Swapping residues in a minibinder against a DUF1398 protein

The target is a DUF1398 domain-containing protein from Actinomycetota: MSSAIENLQAAHERAAQLRPRAHGFPLVAEVLRQAGVNRYHHSIPSGTTLYLTDAGAVVMQADPVVSGMTDVAPWNRDALIAAIRTDQAGDTSYSQFTRSCWEAGVVNYDVDLSGRTCTYAGAGGEQYVESYPQVEVDQR

The starting binder has 72 residues: STVERIQEILRNVMDMTKKELKKELDKIKRLSPDPEVEEIAENILANAGHPPTAQAGLRILIRRVKELEAKQ

Predicted structure:
């Protein structure tokens, strides 16, 4: 097992054990950044995440959202924002969230951990960018 | 068993809403009362939007519950 995979596994375990004041994604993102992750890219239809880290690149393969040939839905920024807000409220599962994004025309999202942005992208070059706050990671 | 319940949550976490996950984790906290179980369970819920971290937390929870059961 490569050091990049070991670093990611350790980062996920560390994030799972931290006592967070800033729950959710900003905390996970900072733990990943401290573990050397610079950016990651998630392809929604394929379920593939590519992590770019100081120790090398890692692919995490989950179940695909689609199989066979399928049309990409038209970009719908308002539906995407609604999907994000519903998920932030705890009213969707991860699988429901990714399907809602796909149905809103999102083909991938990209997290820049140094810039603290999440960029949702459509097939026609559309983008929706959200920033997340800097948080301190408690070492306890 | 409590461990088997946690293993089932781990298999299904990507298809559970945060509300459903909370309900199942509250059962685990009642079945295995322990300050660390409570903390780990709350962290799993907080990380439900990031599956690899939530899954890591569930594996940690399994280890803790096994430790508690083995103390007898």
């Amino acid at each position: 097992m490569s050091s990049a995979i070991e670093n990611l596994q350790a980062a996920h375990e560390r994030a799972a054990q931290l006592r967070p004041r800033a729950h959710g994604f900003p905390l996970v993102a900072e733990v990943l950044r401290q573990a050397g992750v610079n950016r990651y890219h998630h392809s929604i239809p394929s379920g593939t995440t590519l992590y770019l880290t100081d120790a090398g690149a890692v692919v995490m393969q989950a179940d695909p959202v689609v199989s066979g040939m399928t049309d990409v839905a038209p970009w719908n920024r308002d539906a995407l924002i609604a999907a994000i807000r519903t998920d932030q409220a705890g009213d969707t599962s991860y699988s429901q969230f990714t399907r809602s994004c796909w149905e809103a025309g999102v083909v991938n999202y990209d997290v820049d951990l140094s810039g603290r942005t999440c960029t949702y992208a459509g097939a026609g070059g559309e983008q929706y960018v959200e920033s997340y706050p800097q948080v301190e990671v408690d070492q306890r | 068993s409590t461990v088997e319940r946690i293993q089932e949550i781990l298999r299904n976490v990507m298809d559970m809403t945060k509300k459903e996950l909370k309900k199942e984790l509250d059962k685990i906290k009642r079945l295995s009362p322990d300050p660390e179980v409570e903390e780990i369970a709350e962290n799993i819920l907080a990380n439900a939007g990031h599956p690899p971290t939530a899954q890591a937390g569930l594996r940690i929870l399994i280890r803790r519950v096994k430790e508690l059961e083995a103390k007898q």

The site has two main parts. Along the target's edge at G90 to S95, the binder's stretch from M14 to K18 makes hydrogen bonds, mostly through its backbone. Next door, the binder's fourth helix lays P52, T53, A56 and I60 against a surface that includes target H12, E13, A15, A16, Q17 and V28. From the third helix, binder N43 hydrogen bonds to target backbone and binder E39 pairs with target R19.

All structures and binding effects here are inferred by computation, and none is measured. Each step modifies the running best, initially the starting binder.

The first step combines D15→E, K18→R and P51→E, and the binder ends up with weaker predicted binding. Binder E15 still hydrogen bonds to target S95, and R18 keeps its backbone bond to target G90. What changes is that E51 hardly reaches target Y94, where proline sat snugly. Losing that ring against the tyrosine is the likeliest cost, and the swaps are dropped.

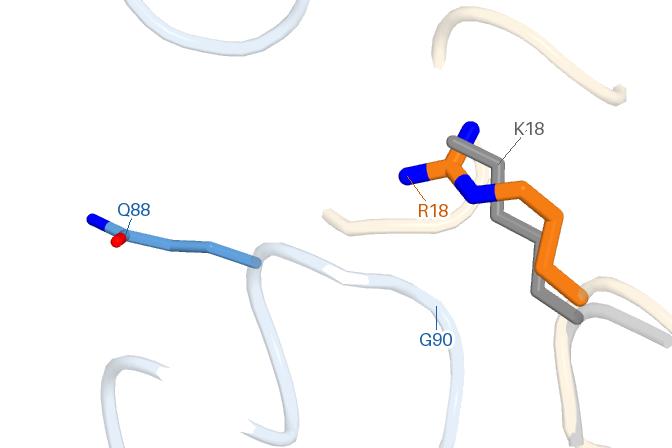
K18→R beside target Q88 and G90, with the old side chain gray, the new one orange and target residues blue. Dashes in these pictures mark polar contacts in a single prediction; the text counts only contacts that most of the models share.

In this binder, A56→I with I60→F reduces predicted binding. Both larger side chains keep their old partners on the target helix and add target A16. Extra contact need not mean a better fit, and the two together may crowd this surface. Neither is kept.

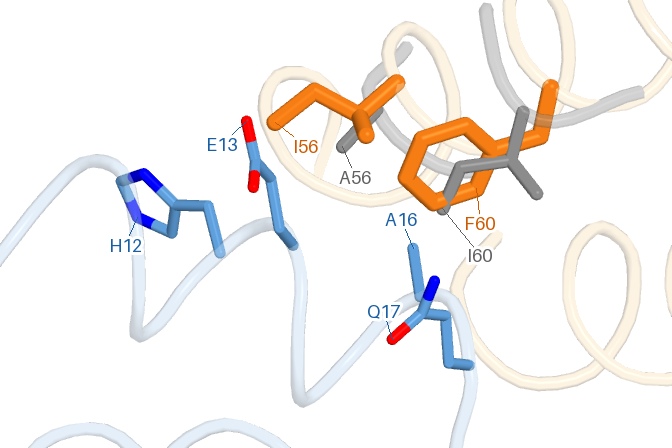
A56→I and I60→F with target H12, E13, A16 and Q17.

With K18→N and T53→E in place, the model has the binder doing far worse. Binder N18 holds target G90 as lysine did. Binder E53 gains a hydrogen bond to target H12 but loses target A16, and it puts a charge beside target A15 and V28. Partly burying a carboxylate there probably costs more than the bond repays, so the starting binder stays.

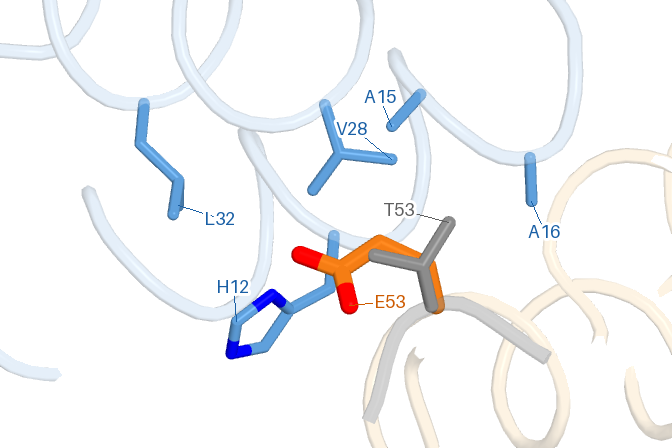
T53→E among target H12, A15, A16, V28 and L32.

Predicted binding under M16→S, N43→Q and G49→T is impaired. Binder positions 16 and 49 only graze the target in either form. Binder N43 bonded to the backbone of target A16 and L18, while the longer glutamine keeps only the L18 bond and shifts its packing away from target P20. The shorter amide may simply have the better reach. The set is discarded.

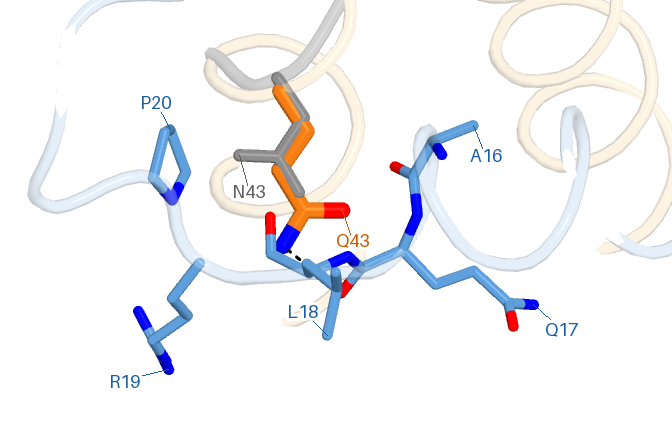
N43→Q near target A16, Q17, L18, R19 and P20.

Computationally, the binder carrying M14→F and T53→V binds comparably to the running best. Binder F14 lies against target Y94 as methionine did and keeps the backbone bonds to target Y94 and S95, though not S93. Valine, threonine's shape with a methyl for the hydroxyl, retains position 53's contacts and adds target H12. The tie leaves the running best unchanged.

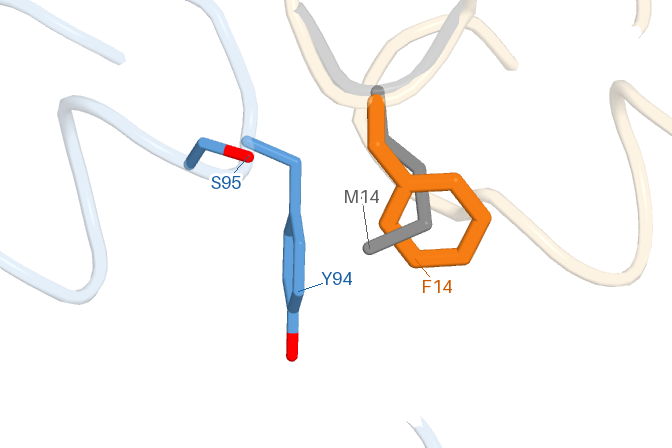
M14→F next to target Y94 and S95.

As for G57→W with I60→L, predicted binding ends up far worse, and no reliable bound arrangement emerges. There are thus no new contacts to read. Binder G57 sat just off target A16, so I suspect tryptophan has no room, whereas leucine is a modest change from isoleucine. Both are dropped.

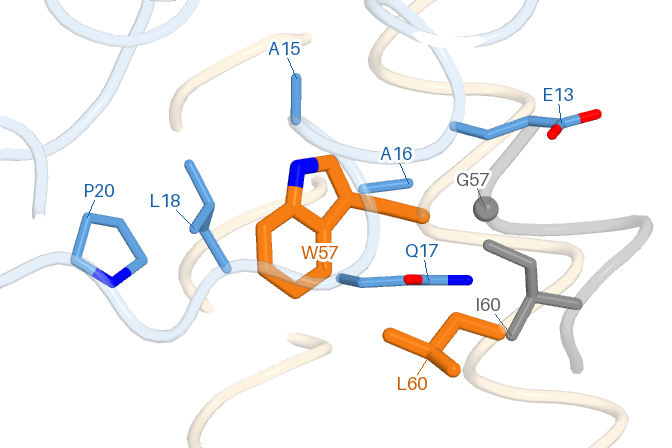
G57→W and I60→L with target E13, A15, A16, Q17, L18 and P20.

The next step, A46→N with I60→R, leaves predicted binding about where it was. Binder N46 merely brushes target P20 and G24. Binder R60 gives up packing on target E13, stays against Q17 and bonds to the backbone of A16, while binder R63 picks up a salt bridge to target E13. The polar gains may just offset the lost packing, and the pair is not adopted.

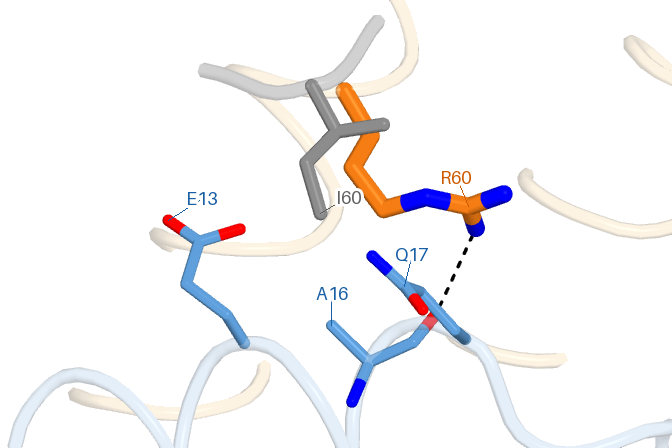
I60→R with target E13, A16 and Q17.

With N43→F and G57→Q in place, the binder is expected to bind far less well. Binder F43 spreads over target A16, L18, R19 and P20, but cannot make asparagine's hydrogen bonds. Binder Q57 presses on target A16, and binder A56 loses touch with target E13, as if the helix were nudged aside. Either swap could be responsible, and neither stays.

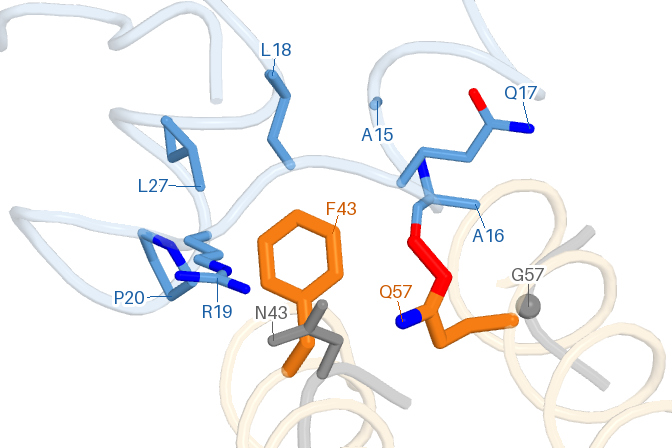
N43→F and G57→Q along target A15 to P20.

Under K19→Q and N47→D, modelled binding is weaker. The salt bridge from binder K19 to target D91 becomes a hydrogen bond from a neutral side chain. Binder D47 touches the target as lightly as asparagine did, but brings a charge near nonpolar target A15, A16 and V28. Both changes look unhelpful, and they are set aside.

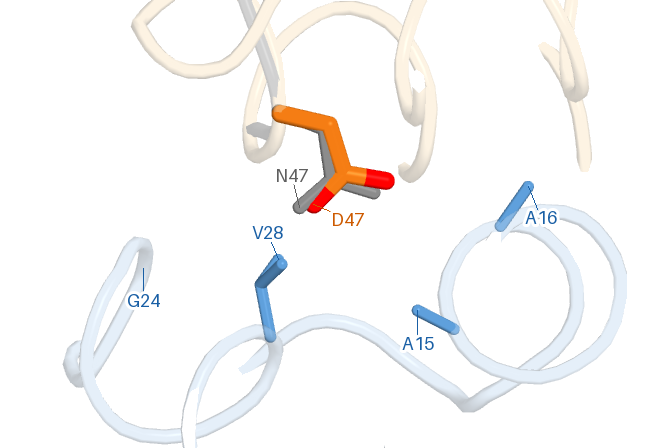
N47→D near target A15, A16, G24 and V28.

In the calculation, the binder carrying M14→W, A41→I and T53→V compares favorably with the running best. Binder W14 keeps the backbone bonds to target Y94 and S95, and its broad ring spans target Y94 and A62, the latter beyond methionine's contacts. Binder V53 again adds target H12, while position 41 has no lasting target contact before or after. Valine only tied alongside F14, which hints at a role for W14 or I41 without separating them. All three carry forward as the new running best.

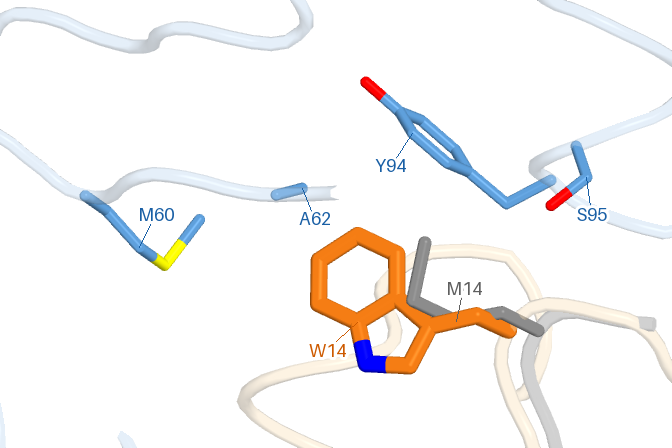
M14→W with target M60, A62, Y94 and S95.

As for H50→S with A56→G, the binder ends up far weaker in the prediction. Binder H50 rested on target V28, which serine scarcely reaches, and glycine loses the alanine's contact with target H12. Trimming both probably leaves gaps, and glycine also tends to loosen a helix. The running best stands.

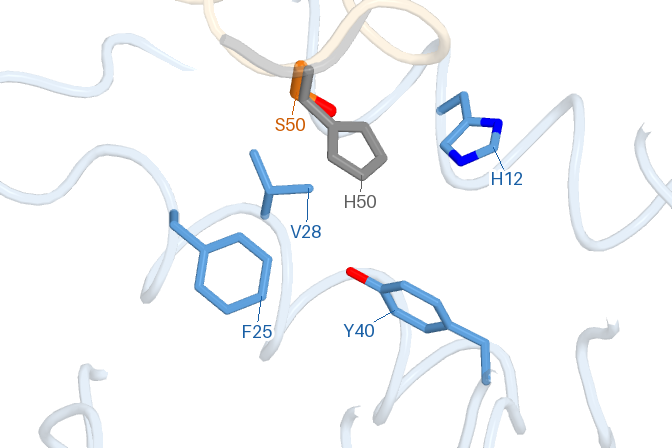
H50→S near target H12, F25, V28 and Y40.

Here, E42→L, N43→H and N47→D together sharply reduce predicted binding. Binder position 42 loses a faint contact with target R21. Binder H43 keeps the bond to target A16 backbone, adds one to L18 and packs along L18 to P20, so the contacts alone do not explain the drop. Binder D47, again near target A15, A16 and V28, is a suspect because it also featured in an earlier loss. None is retained.

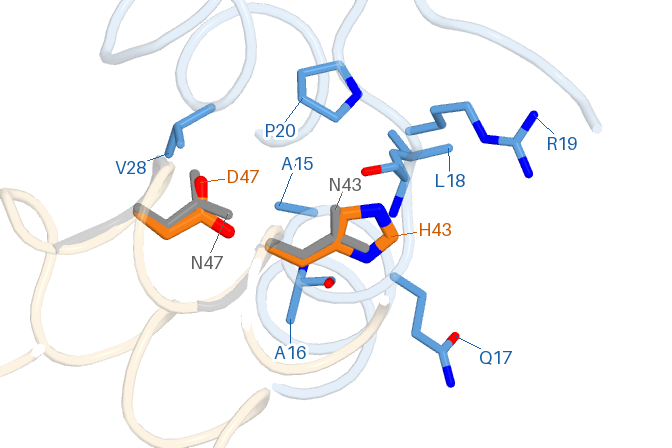
N43→H and N47→D with target A15 to P20 and V28.

With W14→Y, A56→L and G57→K in place, predicted binding is far poorer, and the model cannot place the binder with confidence. Since phenylalanine was tolerated at binder 14, tyrosine seems a lesser suspect than the added bulk at 56 and 57, which faced target H12 and A16. All three are dropped.

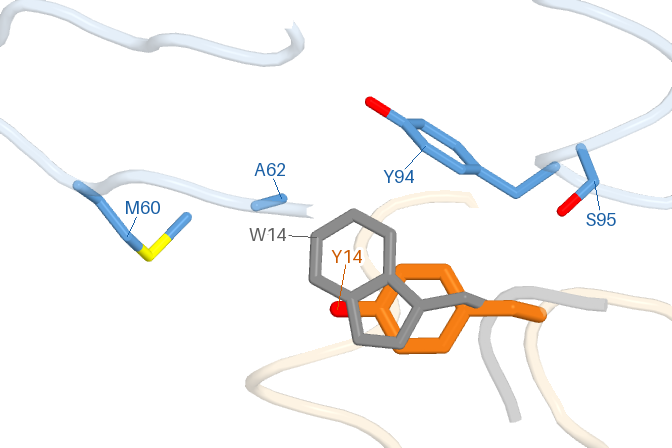
W14→Y with target M60, A62, Y94 and S95.

Computed binding under W14→K and I60→Y is roughly preserved. Binder K14 loses the packing on target A62 and Y94, but keeps the backbone bonds to Y94 and S95 and regains one to S93. Binder Y60 rests on target Q17 as isoleucine did. This suggests that position 14 works largely through its backbone, although tyrosine could be masking a loss. Binder W14 and I60 remain.

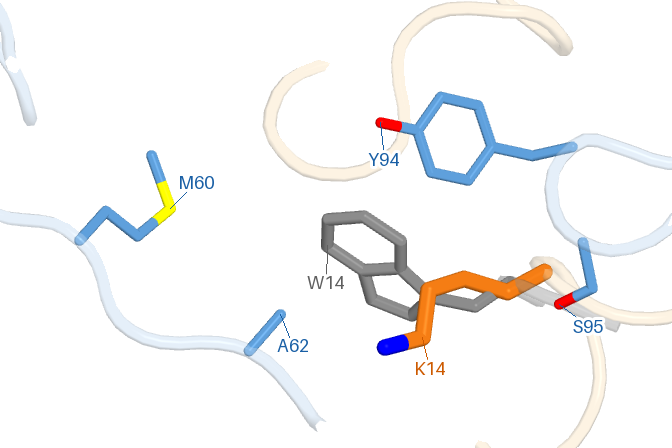
W14→K with target M60, A62, Y94 and S95.

By computation, the binder carrying D15→T, E39→D and V53→I falls far behind the running best. Binder T15 loses the hydrogen bond to target S95, and the shorter D39 loses the salt bridge to target R19. Binder I53 touches the same residues as valine, but binder W14 loses its backbone bond to target Y94. Those polar losses could add up to the decline, and the set is rejected.

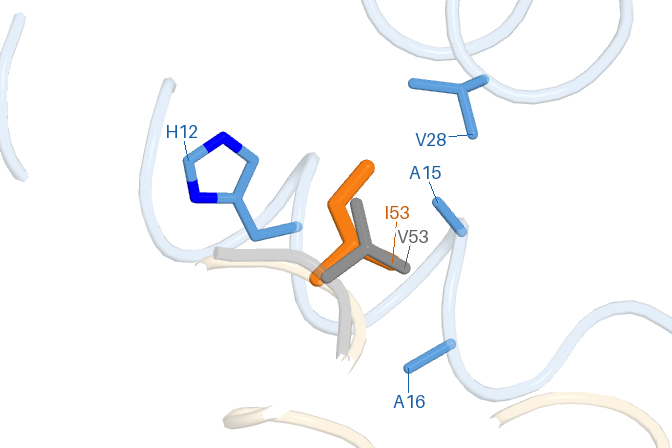
V53→I among target H12, A15, A16 and V28.

As for V53→T with I60→R, predicted binding ends up much worse. Threonine gives up target H12 and returns a hydroxyl to a mostly nonpolar patch, while binder R60 again bonds to target A16 backbone. Arginine was tolerated earlier, so losing valine may matter. That earlier binder also had T53, though, so the size of the drop is hard to explain. Binder V53 and I60 stay.

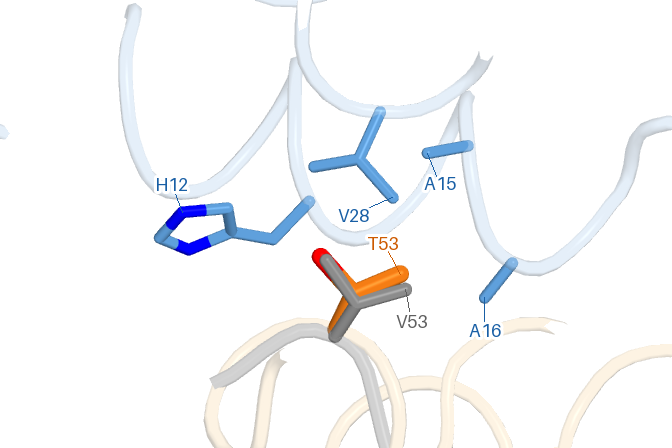
V53→T among target H12, A15, A16 and V28.

In this binder, L31→A with I40→M boosts predicted binding. These positions lie in the binder's second and third helices, and neither holds a steady contact with the target before or after. The helices may settle together differently, but the contacts offer no explanation. Both swaps join the running best.

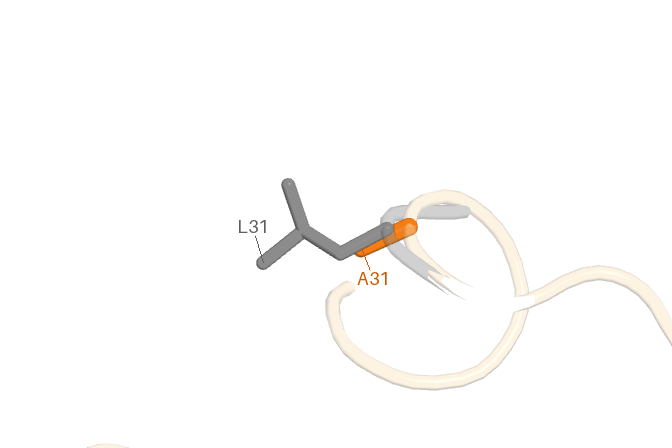
L31→A, with no target residue close enough to draw.

With Q7→E, N47→A and H50→F in place, the binder is expected to bind less well. Binder position 7 stays off the interface, and F50 leans on target V28 as histidine did. Binder A47 loses asparagine's light contacts, and binder N43 loses its bond to target A16 backbone, which may be the cost. These swaps are left out.

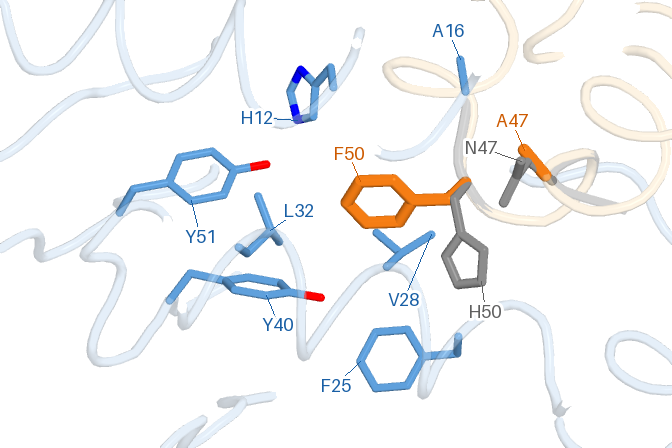
H50→F and N47→A with target H12, A16, F25 and V28.

The best design overall carries M14→W, L31→A, I40→M, A41→I and T53→V. It is predicted to bind better than the start, with a confidently modelled interface: STVERIQEILRNVWDMTKKELKKELDKIKRASPDPEVEEMIENILANAGHPPVAQAGLRILIRRVKELEAKQ

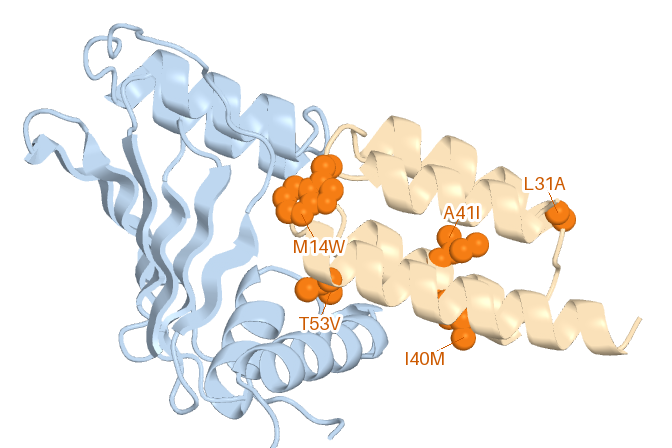
The final complex, with the target pale blue, the binder pale orange and side chains that differ from the start as orange spheres.

For this target, the predictions favor a binder whose backbone at 14 and 18 pairs with target Y94, S95 and G90, with a side chain like binder D15 bonding to target S95. Tryptophan at binder 14 adds packing on target A62 and Y94, though the position tolerates variety. Binder T17 covers target D91 and T92, P51 meets target Y94, P52 meets target H12 and M60, and H50 rests on target V28.

Against the target helix, the predictions favor compact side chains at binder 53, 56 and 57, namely valine, alanine and glycine, with asparagine at 43 to reach target A16 backbone. Binder 60, beside target Q17, is more permissive. Avoid bulk at 56 or 57, acids at 47, 51 or 53, and larger replacements at 43, bearing in mind that each was tested only alongside other swaps.